Nanobody edits against a Tim44-like protein

A tryptophan on a beta strand marks this binding site, which also takes in neighbouring strands, loops and helices. The target is a Tim44-like domain-containing protein from Actinoplanes, and the binder is a nanobody. All structures and binding outcomes here are computed, not measured.

Target sequence: MLVSLYDDATEIKRTDPNIVLVEFLGAYLTDRDDQEAELYSCKAGVEFSQLREFRDEVKRVEVNYSVGIVVAWKNLSIQVLGNRATARVDIVRTISGGGEETFDPWKFEMSDEDGWRVCSADPA

Starting nanobody, numbered sequentially rather than by an antibody scheme: QLQLVESGGGLVQAGGSMRLSCAASRNIIGYNIGWHRQAPGKQRELVAKIYIGEANYADSVKGRFTISRDNTKNTVYLQMNSLKVEDTAVYYCAALNDFNEVLYWGQGTQVTVSS

Computed backbone of the complex, before any changes:
Amino acid sequence: MLVSLYDDATEIKRTDPNIVLVEFLGAYLTDRDDQEAELYSCKAGVEFSQLREFRDEVKRVEVNYSVGIVVAWKNLSIQVLGNRATARVDIVRTISGGGEETFDPWKFEMSDEDGWRVCSADPA
Amino acid sequence: QLQLVESGGGLVQAGGSMRLSCAASRNIIGYNIGWHRQAPGKQRELVAKIYIGEANYADSVKGRFTISRDNTKNTVYLQMNSLKVEDTAVYYCAALNDFNEVLYWGQGTQVTVSS
């Protein structure tokens, strides 16, 4: 009984690649939480080096100019082919308090590994 | 996964005001967040949504309801003014995609407007 309750309470649903990608983006870019993002990542062969550099650059700008940067996303589209999917999304940066937005197109590769997961991210 | 918890509902006189809160289990700044409502016997309807600082409203609540967010508390608010008996419903917080499709629902909070 206790095992069943904990499994239900902690189970991550990976049946919809749109939800998985949104959870990954929220964890990785908005929260900047590597541990949470790993829950939505491929088990092996992940390639996030360019996305990490993007996140590091956001941090550098925040520190260097003493500003907050809101990172969000827009225009998400996913094409599914069998157990693979390619997603395109604009990553949006805005200085806190509004003002000019910067849009950066990105491509994400996803795989259905007993549930959808994000495997790689590259500028589009 | 993202969890959303609504609060602030209750009984209010017509013409009165009420503020609903939607507390998120993590940072929600990158999400489209909406308030939906479901009156008895009716379908659930989107009444307001916010993305970053951009808000949109259903015609039935425009000018009376205001959606806002406090990013330091991971919370979205619905300020409801000039309440009418027709506003009586269960109000749900939701995370949305770009097409207003719901990814996550909260459990809802009852708002009852008495004449």
């Amino acid at each position: 009984m206790l095992v069943s309750l904990y499994d239900d309470a902690t189970e991550i649903k990976r049946t919809d690649p749109n939800i998985v990608l949104v959870e990954f983006l929220g964890a990785y870019l908005t929260d900047r939480d590597d541990q949470e993002a790993e829950l939505y990542s491929c088990k092996a062969g992940v390639e996030f080096s360019q996305l990490r550099e993007f996140r590091d650059e956001v941090k550098r700008v925040e520190v260097n100019y003493s500003v907050g940067i809101v990172v969000a996303w827009k225009n998400l589209s996913i094409q599914v082919l069998g157990n693979r999917a390619t997603a395109r999304v604009d990553i949006v940066r805005t200085i806190s308090g509004g003002g000019e937005e910067t849009f950066d197109p990105w491509k994400f590769e996803m795989s259905d590994e007993d549930g959808w997961r994000v495997c790689s991210a590259d500028p589009a | 996964q993202l969890q959303l918890v609504e609060s602030g509902g209750g009984l209010v006189q017509a013409g009165g005001s009420m503020r609903l809160s939607c507390a998120a289990s993590r940072n929600i700044i990158g999400y489209n967040i909406g308030w939906h409502r479901q009156a008895p016997g009716k379908q659930r309807e989107l009444v307001a949504k916010i993305y970053i600082g951009e808000a949109n409203y259903a015609d039935s609540v425009k000018g009376r309801f205001t959606i806002s967010r406090d990013n330091t508390k991971n919370t979205v608010y619905l300020q409801m003014n000039s309440l009418k008996v027709e506003d009586t419903a269960v109000y749900y917080c939701a995370a949305l995609n770009d097409f207003n499709e719901v990814l996550y629902w909260g459990q809802g909070t009852q708002v009852t407007v008495s004449s």

What does G30Y do in the binder's CDR1 loop, where Gly30 grazes target Thr30, Val71, Ala72 and Trp73? Predicted affinity is lower than for the starting design. No reliable pose emerges, perhaps because a ring cannot fit so close to the strand.

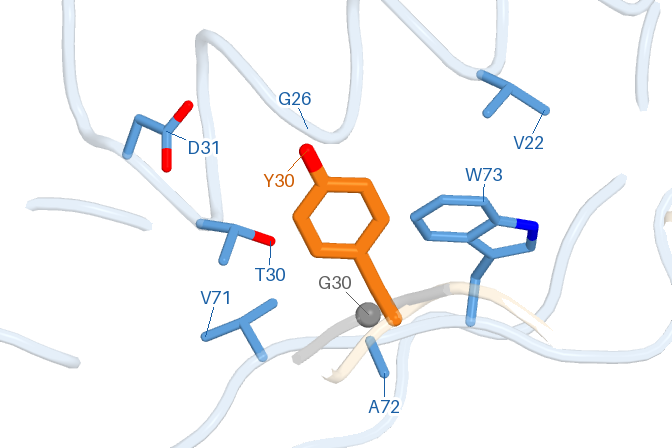
G30Y near target Thr30 and Trp73, with the old side chain gray, the new one orange and target residues blue. Dashes in these pictures mark polar contacts in a single prediction; the text counts only contacts that most of the models share.

Binder Tyr31 rests against target Val22 and Trp73, so what follows from Y31R? The variant is predicted to bind worse. Its placement is uncertain, but a charged side chain probably suits this hydrophobic patch poorly.

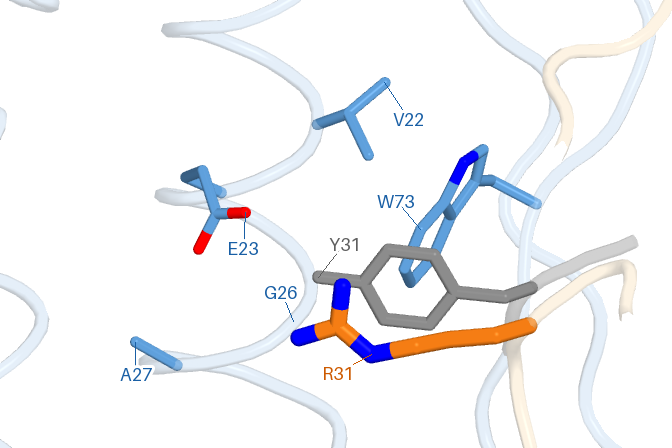
Y31R beside target Val22 and Trp73.

What if G30H replaces the glycine while Y104N replaces a CDR3 tyrosine that touches target Ile19 and hydrogen-bonds to Glu23? The pair is expected to reduce affinity. No dependable pose results, and either crowding or the lost ring could be responsible.

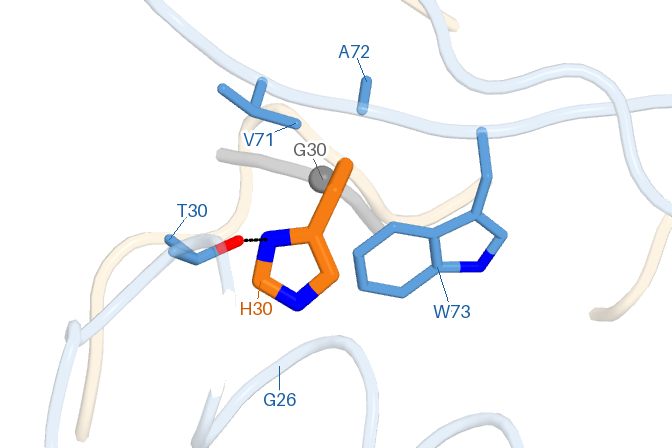
G30H near target Thr30 and Trp73.

How does Y51W fare in CDR2, where Tyr51 contacts target Ala72 and Lys74 and hydrogen-bonds to the Trp73 backbone? It is predicted to bind better and becomes the best design so far. Tryptophan keeps those contacts and adds packing against target Trp73 and Val92. The broader ring apparently outweighs lost contacts at binder Gln1 and Ile29, and a like-charge approach of binder Glu54 to target Glu101.

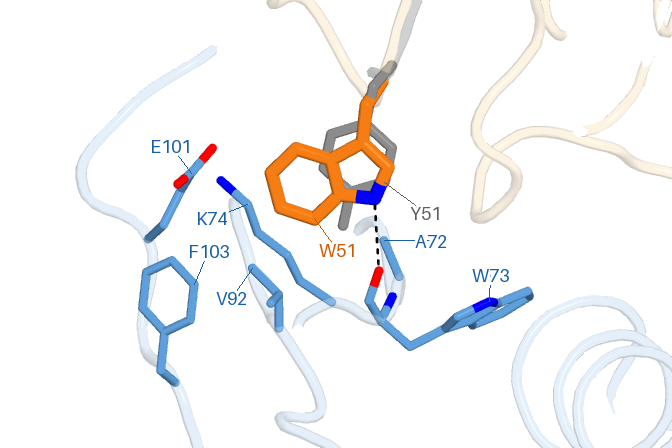
Y51W among target Ala72, Trp73, Lys74 and Val92.

On this background, what does G30L do at the glycine beside the target strand? Predicted affinity is far lower. The binder finds no convincing pose, suggesting that an aliphatic side chain also lacks room.

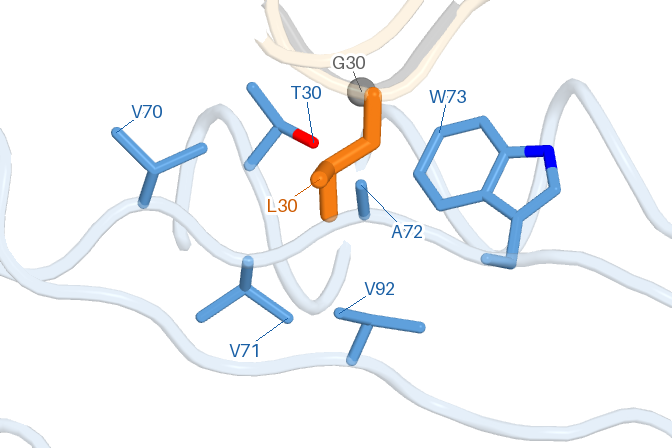
G30L overlaid on the earlier pose, near target Val71 and Trp73.

Binder Arg26 forms salt bridges with target Glu23 and Glu36, while binder Tyr31 meets target Val22, Gly26 and Trp73, so what about R26L with Y31M? By the model, this variant is much less likely to bind. Its pose is unresolved, and losing either the charge or the ring might explain the result.

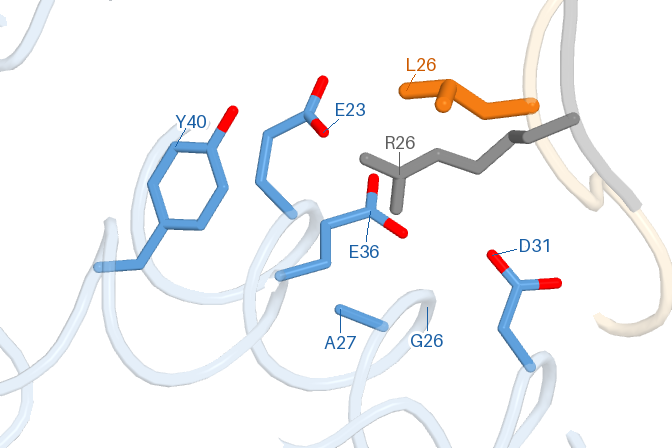
R26L overlaid on the earlier pose, near target Glu23 and Glu36.

What comes of I52L with G53D, where binder Ile52 contacts target Ala72 and Thr94 and binder Gly53 has no stable partner? The pair is predicted to boost binding, and both edits carry forward. Leu52 keeps the Ala72 contact, while Asp53 only brushes target Gly98. The benefit may be indirect, since binder Glu54 gains a salt bridge to target Lys74 and binder Gln1 regains a hydrogen bond to the target's Lys13 backbone.

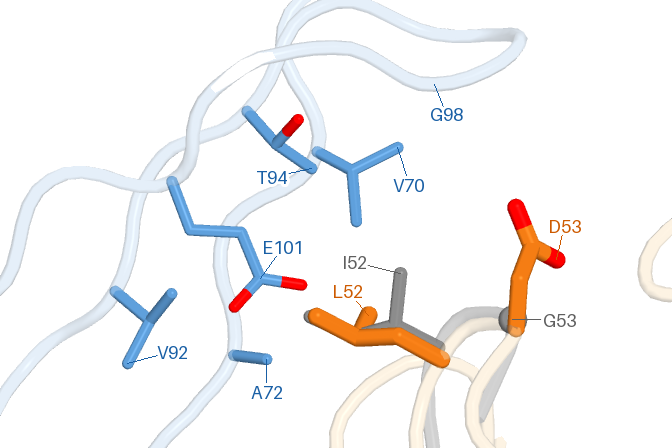
I52L and G53D near target Ala72, Thr94 and Gly98.

What does D98F do in CDR3, where Asp98 lies against target Lys74 and Asn75 and hydrogen-bonds to the backbone of Asn75 and Leu76? It is expected to reduce affinity sharply. No trustworthy pose remains, plausibly because a phenyl ring cannot replace those polar contacts.

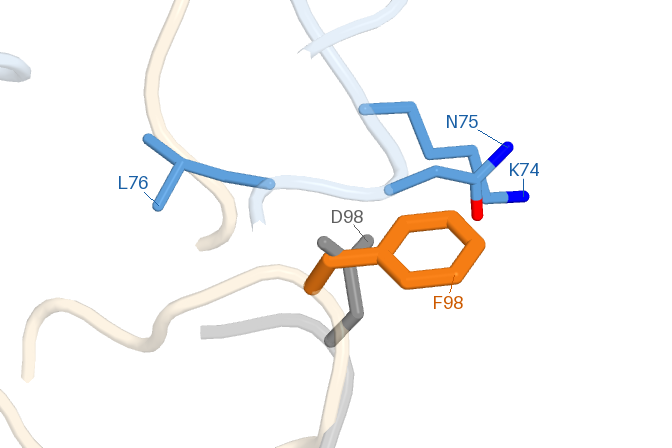
D98F overlaid on the earlier pose, beside target Lys74, Asn75 and Leu76.

Binder Arg26 now pairs with target Glu23, Asp31 and Glu36, and binder Leu103 touches target Ile19, so how do R26Q and L103F fare together? Predicted affinity is higher, making this the best design so far. Gln26 hydrogen-bonds to Glu23, and the new phenylalanine covers target Asn18, Ile19 and Val22. Binder Asn27 gains a hydrogen bond to target Asp31, though binder Trp51 loses its packing against Trp73. Wider helix coverage may offset the lost salt bridges, but neither edit is tested alone.

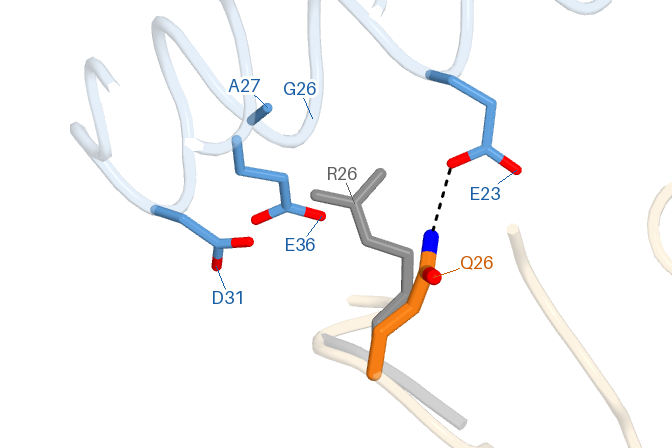
R26Q near target Glu23, Asp31 and Glu36.

What happens when F103Y adds a hydroxyl to that ring over target Asn18, Ile19 and Val22? The edit is expected to enhance affinity and is kept. Tyrosine touches the same residues, and binder Trp51 loses its contact with target Ala72, so the contacts do not explain the gain.

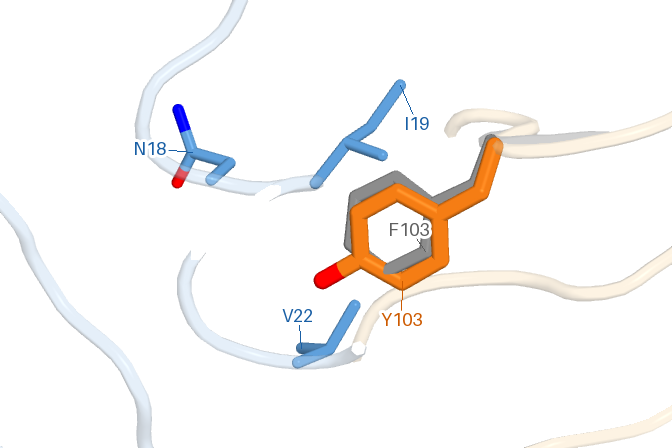
F103Y beside target Asn18, Ile19 and Val22.

What about N27R with L52E, where binder Asn27 hydrogen-bonds to target Asp31 and binder Leu52 skims the target strands around Ala72 and Val92? The variant is predicted to bind far worse. Arg27 forms a salt bridge with Asp31, and Glu52 grazes target Val70 and Ala72. Despite added polar contacts, binder Leu2 loses its bond to target Glu23, and binder Tyr31 and Trp51 lose packing against target Trp73 and Phe103, respectively. Those losses may dominate.

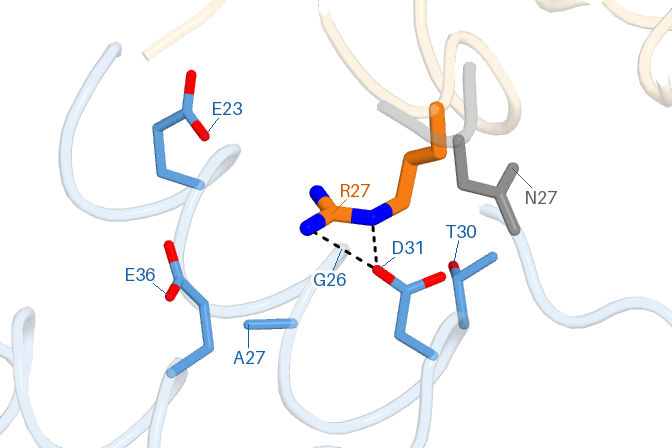
N27R near target Gly26, Thr30 and Asp31.

Binder Trp51 now lies against target Lys74, Val92 and Phe103, so what does the reversal W51Y do? Predicted affinity is about the same, and tryptophan stays. Tyrosine keeps the hydrogen bond to the target's Trp73 backbone and contacts Ala72 instead. Tryptophan's earlier advantage seems to depend on the surrounding residues.

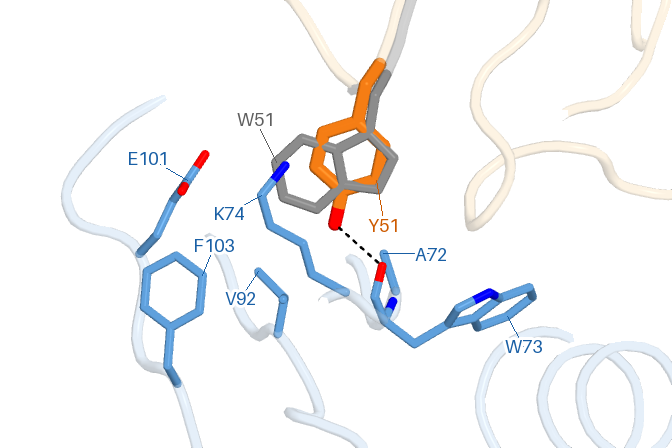
W51Y among target Ala72, Trp73, Val92 and Phe103.

What if N27S and Y31V shorten both the binder's link to target Asp31 and its contact with target Val22 and Trp73? Together they are predicted to diminish binding greatly. The pose is uncertain; valine may be too short for the patch, though serine could contribute.

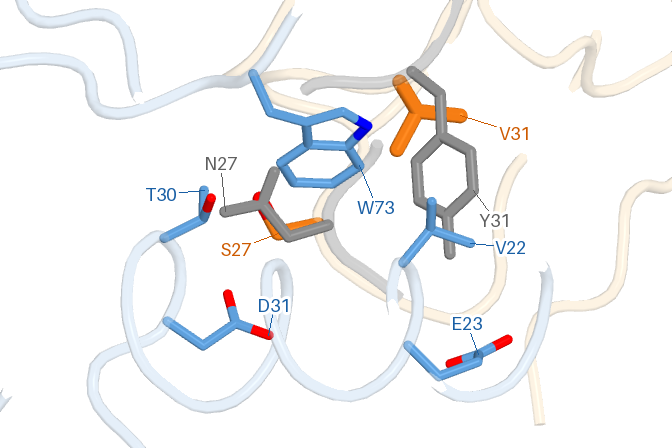
N27S and Y31V overlaid on the earlier pose, near target Val22, Asp31 and Trp73.

How does N27P with Y104F fare, given that the old residues hydrogen-bond to target Asp31 and Glu23, respectively? By the model, this variant is far less likely to bind. It has no reliable placement. Both side chains lose their polar groups, and proline may also distort CDR1.

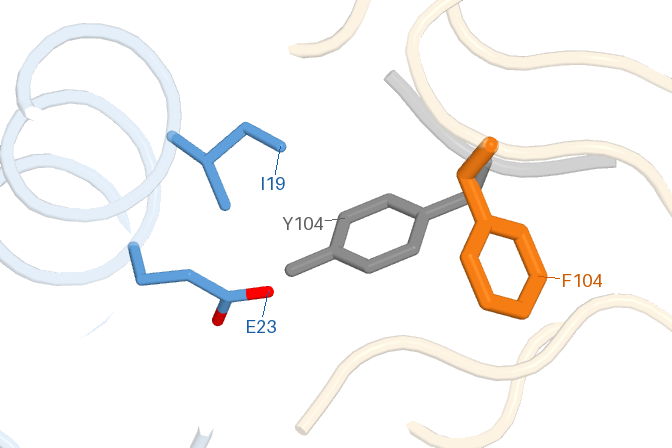
Y104F overlaid on the earlier pose, beside target Ile19 and Glu23.

What do G30A and Y31F do, where the glycine brushes target Ala72 and Trp73 and the tyrosine meets Val22 and Trp73? Predicted affinity is much lower. With no settled pose, the added methyl and the missing hydroxyl both remain possible causes.

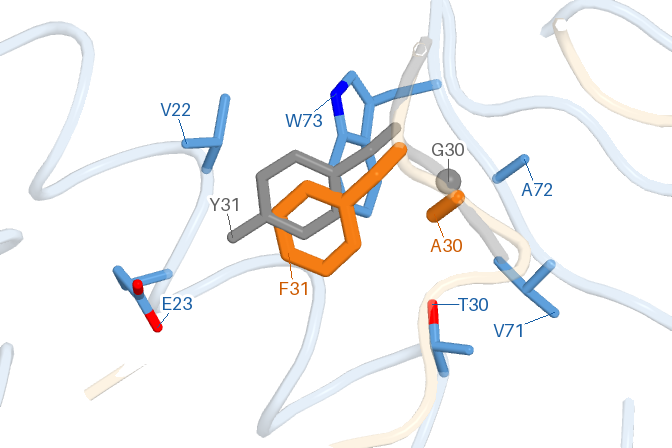
G30A and Y31F overlaid on the earlier pose, near target Val22, Ala72 and Trp73.

What follows from W51S, which replaces the ring lying against target Lys74, Val92 and Phe103? The variant is predicted to bind much worse. Serine makes no lasting contact, and target Lys74 switches its salt bridge from binder Asp98 to Asp53. Since tyrosine and tryptophan both serve here, a large ring probably supplies the necessary reach.

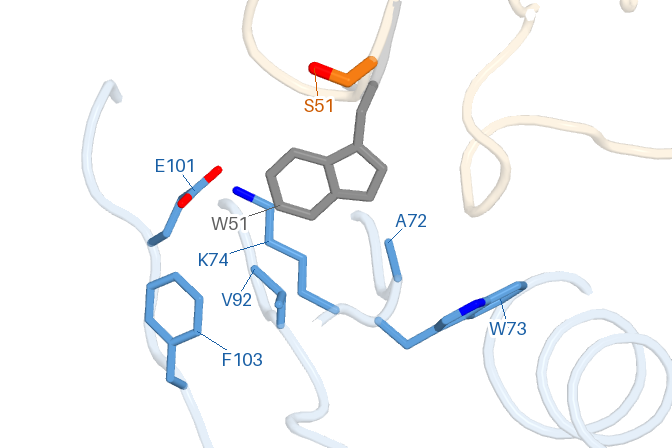
W51S near target Trp73, Lys74, Val92 and Phe103.

Binder Asp98 forms a salt bridge with target Lys74 and hydrogen-bonds to the Asn75 backbone, so what does D98N do? It is expected to reduce affinity greatly. No dependable pose emerges. Asparagine is similar in size but neutral, which suggests that the carboxylate itself matters.

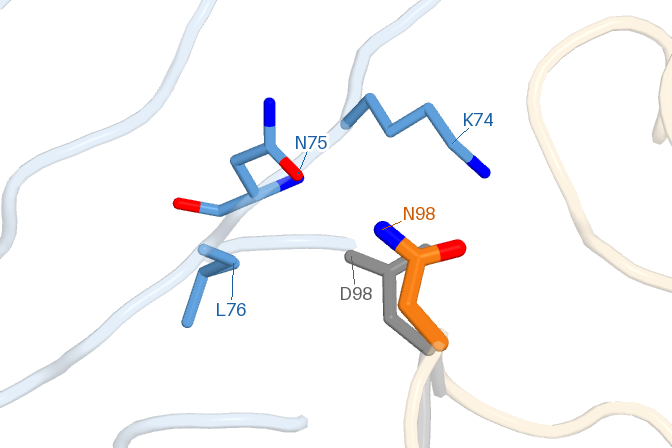
D98N overlaid on the earlier pose, beside target Lys74 and Asn75.

The best design overall carries R26Q, Y51W, I52L, G53D and L103Y, the last by way of phenylalanine. It is predicted to bind far better than the start, and its interface is modelled with confidence.

Final sequence: QLQLVESGGGLVQAGGSMRLSCAASQNIIGYNIGWHRQAPGKQRELVAKIWLDEANYADSVKGRFTISRDNTKNTVYLQMNSLKVEDTAVYYCAALNDFNEVYYWGQGTQVTVSS

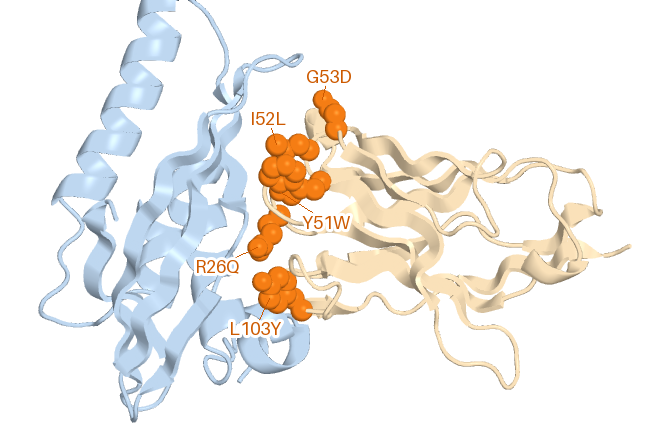
The whole final complex, with the target pale blue, the binder pale orange and side chains that differ from the start as orange spheres.

The predictions favor a binder that lays aromatic side chains across the target's helix and strands. That means tyrosine at binder position 31 against target Val22 and Trp73, tryptophan or tyrosine at 51 along the Trp73 backbone, and tyrosines at 103 and 104 over target Ile19. Polar contacts surround these rings: binder Asp98 meets target Lys74 and Asn75, binder Asn27 meets target Asp31, and binder Gln26, Tyr104 and the Leu2 backbone all hydrogen-bond to target Glu23.

They also favor keeping glycine at binder position 30, and they weigh against removing the ring at 51, neutralizing 98 or putting arginine at 31. The preferences at binder positions 26, 27 and 104 are less certain because they rest on paired edits. Extra salt bridges appear to be a poor trade when aromatic packing is lost along the way.